Target, a DUF4194 domain-containing protein from Clostridia: MNIETYWSDYTSAEKDLFQKSCRRLLKSTFIVRDKDEENKKAYYFISKKPEPFSIYFGYIGFDILIDRDNGVIMLKNCADMGENGKIQSNRRALKKIESVVLCCLWTLYADRMRSGSLSQSMFISVADLSYELEKYGVKELIDNKKLLSNILGLFSRFNLLDLKGKIGDSECLIRLLPSLQFALDEEEFARFAAITQNRMAETNSDSDTNDTEEEDGADADE

Starting binder, a 66-residue minibinder: GEAERRALSRALYAQILRTLRQMRDAFQDLRRYRNVDSRLAAEAEQEIEELVQELHATVLRWVAVG

Predicted structure:
């Protein structure tokens, strides 16, 4: 079945939801069912009938991964494109410091999952994160709240975590999301981040989130 | 030299990715066996602990390369 057949079968509301869901994947790489109501709506719409999304994204060299156990949908490069078919000109690798923070966040996520409360214990404090970062010898993050805040803001934009409060507040909590399990595929995450920031920023979420300083230099990858 | 440093950095990063994939697999095992088979669940928990230690060591080496 081709995309036109699926499109003609959609109601107006479904057409709108299809377009919004595609924009969410292009902007954030990840849809996380349990993050909020907009993610939940998109998750169930895609997961009930993923074929139109797979066809659409296939035309531009992408595929989707649906992990139903964790409620995660990820936009990834098409597996059968090979090295020469990968979208090299739109990639940006994560900086080393950003990757270290991801490893720390994943370590903390792993610790919470081992405690047996998968949905309830996924909050950490900034102090928890700082303590873990010290184990890797990355002291510049401890002394540079601006840098850490920028890194956490980047990861929040890509639905790897959710910030409750502001960095620096004693009440600030970081909600760890199951998408962290997929985040350190450098090739996939770097590609989606670069494309989203440089070419499709206008499809930013309809939430009026104030992350307007997009990284226009992202196409100088790497 | 610089070429050797970059090669080591790439090898360490590849090892980090491999460890993270192994951790994800171990968590799937833990979820599968928790409340079903306490011995297999305990084995998965031990594997996760070992992989976290391996991850810490590998990332520390990776940072030290610069």
């Amino acid at each position: 079945m081709n995309i036109e057949t699926y499109w003609s079968d959609y109601t107006s509301a479904e057409k709108d939801l299809f377009q919004k869901s595609c924009r969410r994947l292009l902007k954030s790489t990840f849809i996380v069912r349990d993050k909020d109501e907009e993610n939940k709506k998109a998750y169930y719409f895609i997961s009930k009938k993923p074929e139109p999304f797979s066809i659409y994204f296939g035309y531009i060299g992408f595929d989707i991964l649906i992990d139903r156990d964790n409620g995660v949908i990820m936009l990834k490069n098409c597996a059968d494109m090979g090295e020469n078919g990968k979208i090299q000109s739109n990639r940006r690798a994560l900086k080393k410091i950003e990757s270290v923070v991801l490893c720390c966040l994943w370590t903390l996520y792993a610790d919470r999952m081992r405690s047996g409360s998968l949905s309830q214990s996924m909050f950490i404090s900034v102090a928890d994160l700082s303590y873990e970062l010290e184990k890797y010898g990355v002291k510049e993050l401890i002394d540079n709240k601006k840098l850490l805040s920028n890194i956490l803001g980047l990861f929040s934009r890509f639905n790897l975590l959710d910030l409750k409060g502001k960095i620096g507040d004693s009440e600030c909590l970081i909600r760890l999301l199951p998408s962290l399990q997929f985040a350190l595929d450098e090739e996939e995450f770097a590609r989606f981040a670069a494309i989203t920031q440089n070419r499709m920023a206008e499809t930013n979420s309809d939430s009026d989130t104030n992350d307007t300083e997009e990284e226009d230099g992202a196409d100088a990858d790497e | 030299g610089e070429a050797e440093r970059r090669a080591l950095s790439r090898a360490l990063y590849a090892q980090i990715l491999r460890t993270l994939r192994q951790m994800r697999d171990a968590f799937q095992d833990l979820r599968r066996y928790r409340n079903v088979d306490s011995r297999l669940a305990a084995e998965a928990e031990q594997e996760i602990e070992e992989l976290v230690q391996e991850l810490h060591a590998t990332v520390l080496r990776w940072v030290a390369v610069g």

The site on the target was largely helical. It comprised a nonpolar surface formed by V100, C103, W106, A110, M113, Y136, F182 and L184, together with polar and charged residues that included D69, N70, R92, K96, R114, Q181 and D185. The binder lay against it with two helices, the first contributing residues such as L17, L20, R24 and F27, and the second I48, H56, V59 and W62. All structures and effects on binding came from computational prediction, and none was measured. Each design was made from, and compared with, the best sequence obtained up to that point, termed the template.

V59W was predicted to weaken binding to the target greatly. In the template, V59 of the second helix packed against target V100, C103 and Y136. No reliable arrangement of the complex was obtained with tryptophan, so its contacts could not be assigned. A plausible inference was that the bulky indole did not fit the space that valine had occupied among these side chains. The starting binder remained the template.

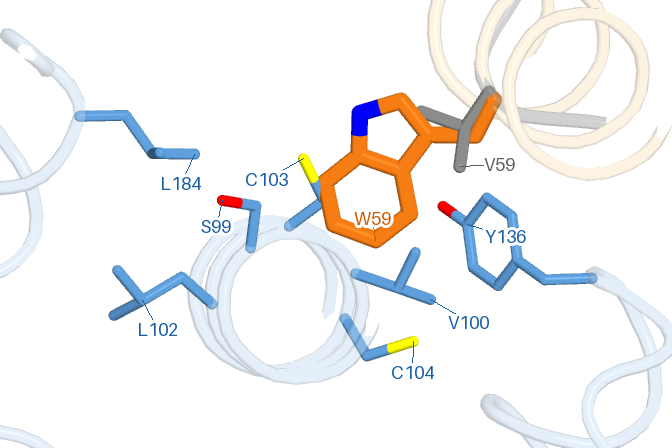
V59W laid onto the earlier design's pose near target V100, C103 and Y136, with the old side chain in gray, the new one in orange and target residues in blue. In every panel, a dashed line is a polar contact in that particular model; the discussion ignores those that don't recur across predictions.

Within the binder, the R24S/H56Y change decreased its predicted affinity for the target. R24, in the first helix, had hydrogen bonded to the backbone of target Q181 and packed against Q181 and F182, whereas the short serine only grazed W106 and Q181. In the second helix, H56 had hydrogen bonded to target E132; tyrosine bonded instead to the backbone of K135 and packed on it, while keeping the contact with Y136. Binder R21 gained a salt bridge to target E186, and binder R31 lost its packing on target D69. The missing reach of arginine was a likely cost, although the two replacements were not separated. Neither was kept.

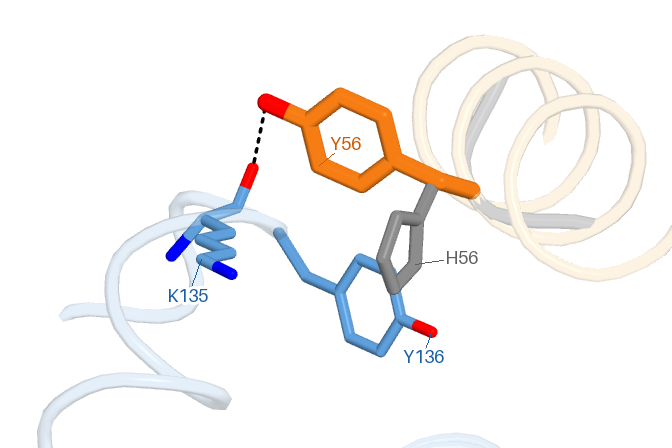
H56Y beside target K135 and Y136, with the old binder laid onto the new pose.

Following R34L, the modelled complex with the target was less stable. R34 of the first helix had donated a hydrogen bond to the backbone of target R114. Leucine, which has no side-chain donor, packed against target L118 instead, and binder E49 formed a salt bridge with target R114. These new contacts apparently did not make up for the bond to the backbone, and arginine was retained.

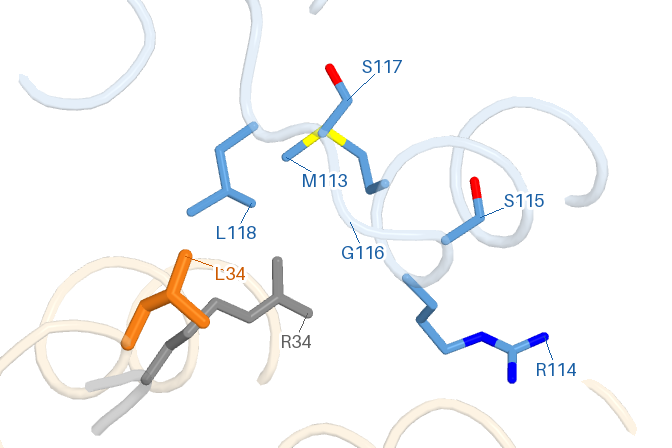
R34L near the target segment from M113 to L118, including R114.

The next design carried Y13P/R24E, and its predicted binding worsened sharply. Both positions lay in the first helix, where Y13 had packed on target E186 and R24 had engaged target Q181 and F182. The variant could not be placed on the target with confidence. Proline lacks the amide hydrogen needed within a helix, and glutamate cannot donate a hydrogen bond to a backbone carbonyl as arginine can, so either replacement could have been responsible. The template was unchanged.

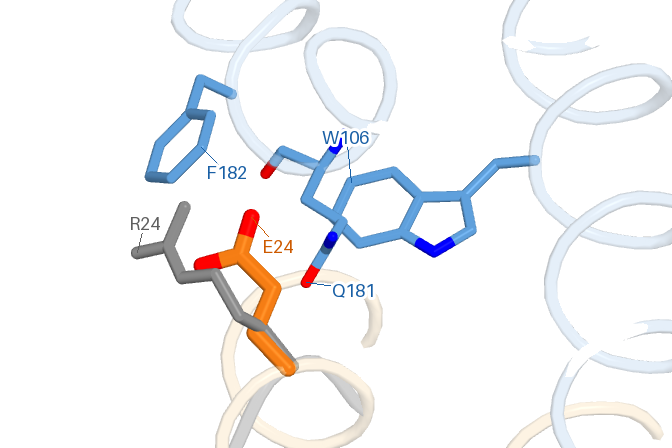
R24E laid onto the earlier design's pose, with target W106, Q181 and F182.

S9D was predicted to strengthen binding to the target. S9, early in the first helix, had made only marginal contact with target K96. Aspartate formed salt bridges with both R92 and K96 of the target, and packing also appeared between binder Y13 and target R92 and between binder R21 and target D185. Because this was a single replacement, the gain could be assigned to it, most simply through a carboxylate complementing a basic patch that serine had left unpaired. This design became the template.

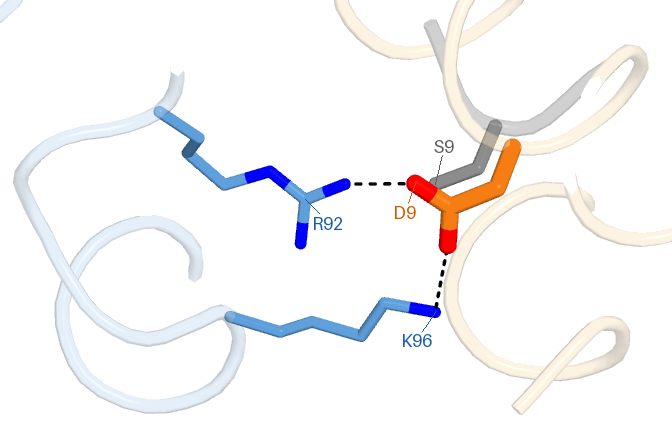
S9D with target R92 and K96.

The D9R/V59L change in the binder greatly decreased its computed affinity for the target. Arginine at position 9 gave up the salt bridges to target R92 and K96 and brought a positive charge close to K96. Leucine at position 59 packed on target Y136 alone, where valine had also reached V100 and C103, and binder R24 lost its hydrogen bond to the backbone of target Q181. Charge repulsion offered the readiest explanation, but this design could not show what leucine contributed by itself. The S9D template was kept.

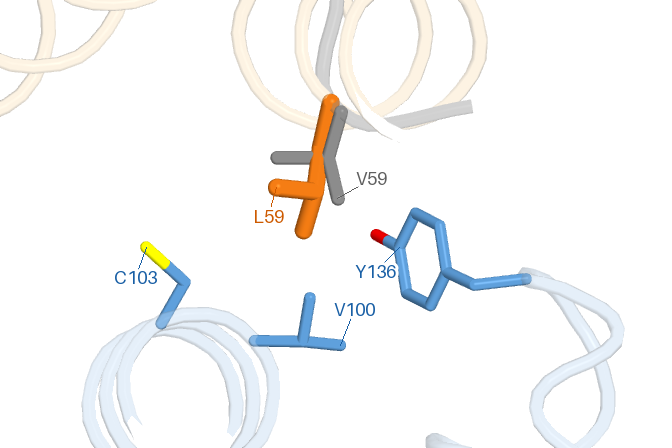
V59L among target V100, C103 and Y136.

Following Y13F/V59L, the complex was predicted to be more stable. Y13 had packed on target R92; phenylalanine kept that contact and added target L184, a nonpolar neighbour suited to a ring without a hydroxyl. L59 packed against target C103 and Y136, though not V100. Hydrogen bonds also appeared from binder Q28 to target D69 and from binder H56 to target Y136. The gain could not be divided between the two replacements, but leucine was evidently acceptable at position 59, which pointed to D9R as the main liability in the preceding design. Both replacements were carried forward.

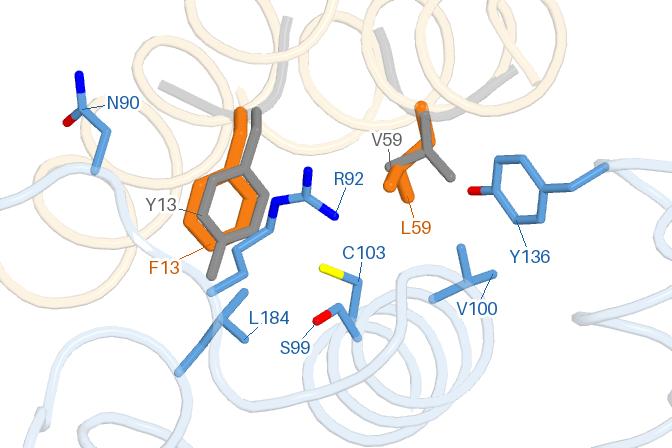
Y13F and V59L, with target residues including R92, L184, C103 and Y136.

For G1S/R61E, predicted binding held at about the level of the template. G1 lay at the amino terminus and R61 in the second helix, and neither position made a persistent contact with the target before or after replacement. Even a charge reversal thus seemed to matter little at a position that did not engage the target. The pair was not adopted.

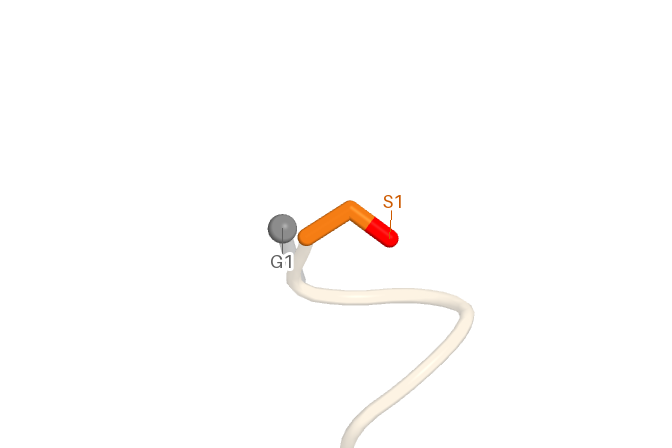
G1S, with no target residue close enough to be drawn.

L17F/R34L was predicted to weaken binding substantially. L17, in the first helix, had packed on target L184 and D185, and phenylalanine extended this to E186 and F189. R34 had hydrogen bonded to the backbone of target M113 and R114, whereas leucine made no lasting contact. Binder R21 exchanged its salt bridge with target D185 for one with E186, and binder D9 and F13 both lost their contacts with target R92. R34L had already been unfavorable alone, and the larger ring may have added to the cost by displacing the first helix. Neither replacement was retained.

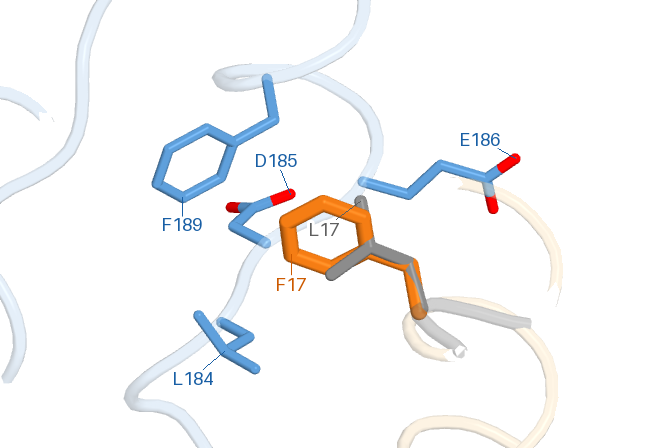
L17F beside target L184, D185, E186 and F189, with the old binder laid onto the new pose.

Within the binder, the R10A/E45D change increased its modelled affinity for the target. R10 of the first helix had only brushed target N90, and alanine made no regular contact. E45 of the second helix had not engaged the target consistently, but with aspartate this position formed a salt bridge and a backbone hydrogen bond with target R114. The shorter acid may have held its carboxylate in a better position for that arginine, and removing R10 may have eased repulsion from the target's basic patch. Their separate contributions were not established, and both entered the template.

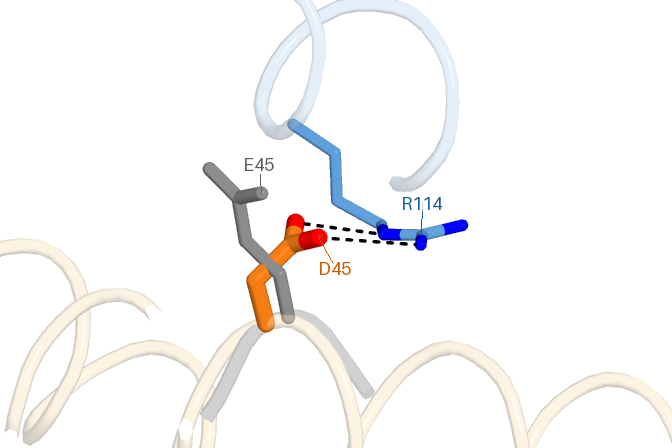
E45D with target R114.

Following L20M/R24H, the computed complex was much less stable. M20 packed on target W106 and L184, as L20 had in the middle of the first helix. Histidine at position 24 still packed on target Q181 and F182 and hydrogen bonded to Q181, but it lacked arginine's bond to the backbone and its salt bridge with target D185. Farther away, the packing of binder L30 and the backbone hydrogen bond of binder D45, both with target R114, were lost. The shorter, largely neutral histidine was the more evident cause, although a cost from the flexible methionine could not be excluded. The template was retained.

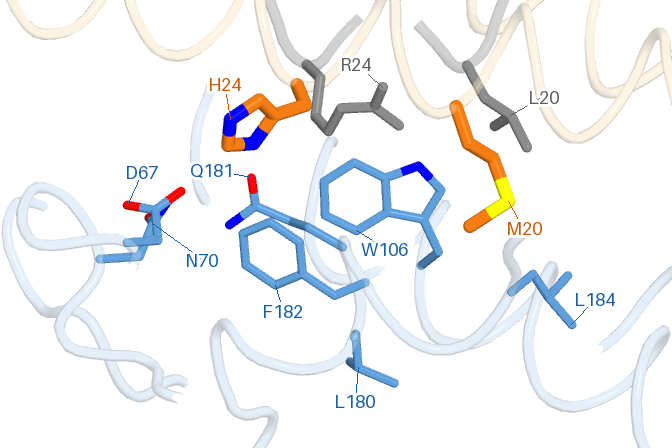
L20M and R24H, with target residues including W106, Q181, F182 and L184.

With R21K/I48D, binding was predicted to worsen markedly. R21 of the first helix had formed a salt bridge with target D185, and I48 of the second had packed against target R114. No dependable pose emerged for the variant. Lysine preserved the charge, whereas aspartate removed a nonpolar surface and crowded another acid beside binder D45 and E49. I48D was therefore the stronger suspect, on chemical grounds only. Both replacements were discarded.

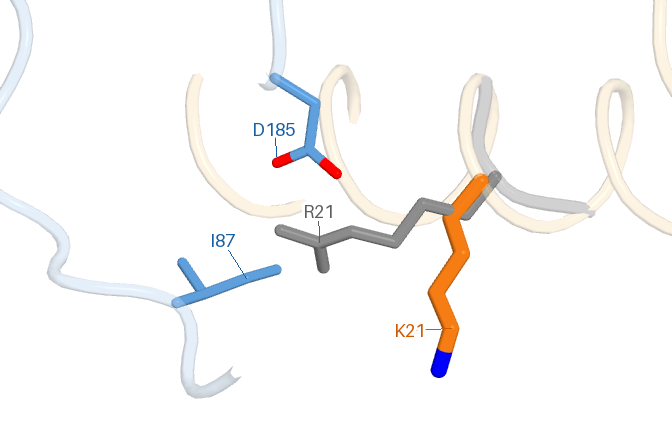
R21K laid onto the earlier design's pose, with target I87 and D185.

R18A/L59E was predicted to weaken binding severely. R18, in the first helix, had no stable contact with the target, while L59 had packed against target C103 and Y136. The position of the variant on the target remained uncertain. Burying a carboxylate in a nonpolar site is costly, which made L59E the likelier cause, although an indirect effect of R18A was possible. The template stayed the same.

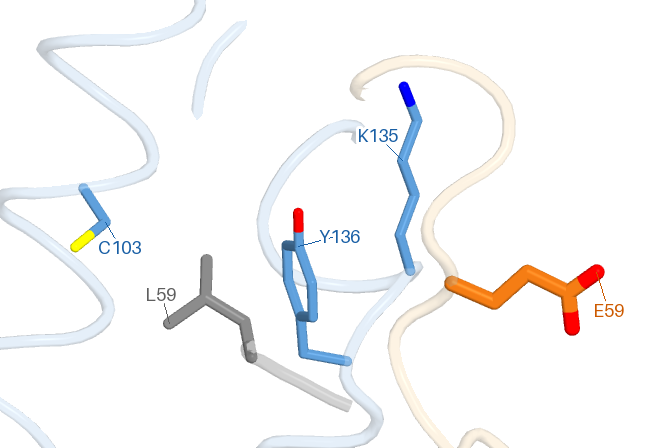
L59E laid onto the earlier design's pose, near target C103, K135 and Y136.

In the binder's first helix, the L17W/R21W change greatly decreased its predicted affinity for the target. W17 kept the packing of leucine on target L184 and also reached F189. W21 could not reproduce the salt bridge of arginine with target D185 and made only slight contact with E186. As in the design containing L17F, added aromatic contact at position 17 accompanied a poorer result, though here too a polar interaction was removed by the second replacement. Neither tryptophan was kept.

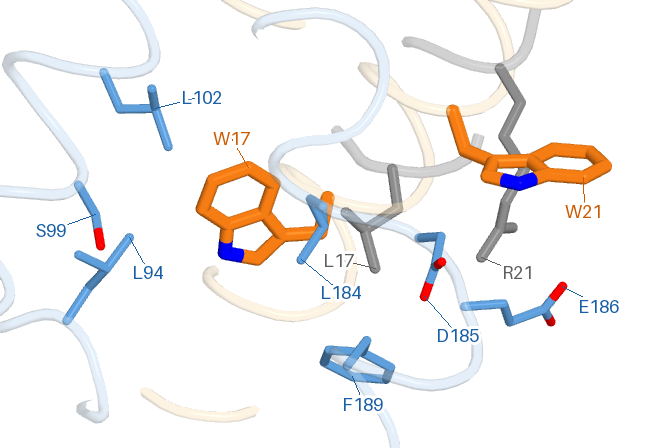
L17W and R21W, with target residues including L184, D185, E186 and F189.

Following Q22R, the modelled complex was about equally stable. Neither glutamine nor arginine at this position of the first helix made sustained contact with the target, in contrast to the neighbouring binder residue R21. The added charge apparently found no partner, and the template kept Q22.

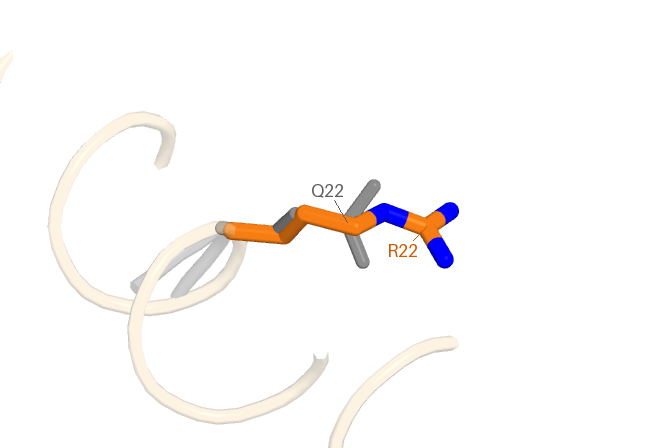
Q22R, with no target residue near enough to be shown.

For F13W/G66W, predicted binding was essentially unchanged. W13 retained the packing of phenylalanine on target R92 and L184 and added S99. At the carboxyl terminus, G66 had scarcely touched target K96, whereas tryptophan packed against K96, I97 and V100. Binder W62, however, lost its backbone hydrogen bond to target K96. That loss may have offset the new packing, but the contacts did not settle why the larger surface brought no gain. The pair was not adopted.

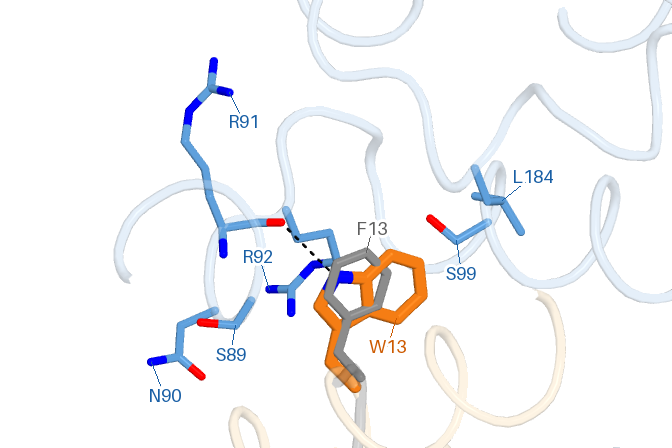
F13W with target residues including R92, S99 and L184.

The best design overall carried S9D/R10A/Y13F/E45D/V59L. It was predicted to bind far better than the starting binder, and its interface was modelled with confidence.

Final binder: GEAERRALDAALFAQILRTLRQMRDAFQDLRRYRNVDSRLAAEADQEIEELVQELHATLLRWVAVG

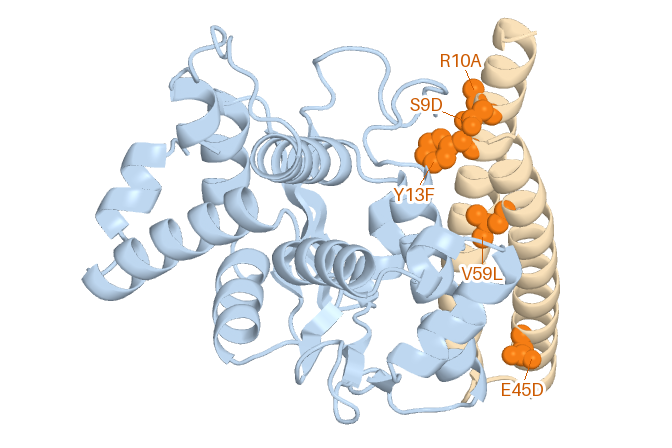
The whole final complex, with the target in pale blue, the binder in pale orange and the side chains that differ from the start as orange spheres.

Taken together, the predictions favored a nonpolar centre bordered by matched charges. In the first helix, binder F13, L17, L20, M23 and F27 covered target L184, W106 and M113, and in the second, binder H56, L59, L60 and W62 covered target Y136, C103 and V100. Position 59 suited a moderate aliphatic side chain, valine or leucine, and position 13 accommodated each aromatic residue tried. At the borders, the predictions favored aspartate at binder position 9 for target R92 and K96, and binder D45 and E49, with a nonpolar I48, around target R114. Arginine was preferred at binder positions 21 and 24, facing target D185 and the Q181 backbone, and at position 34, facing the backbone of target M113 and R114.

The predictions disfavored tryptophan at binder position 59 and leucine at position 34, each tested alone. Evidence from paired replacements also argued against a positive charge at position 9, proline at 13, aromatic rings at 17, loss of arginine at 21 or 24, and acids at 48 or 59. Replacements away from the interface, at binder positions 1, 22 and 61, made little predicted difference, and extra contact from larger side chains did not by itself improve modelled binding.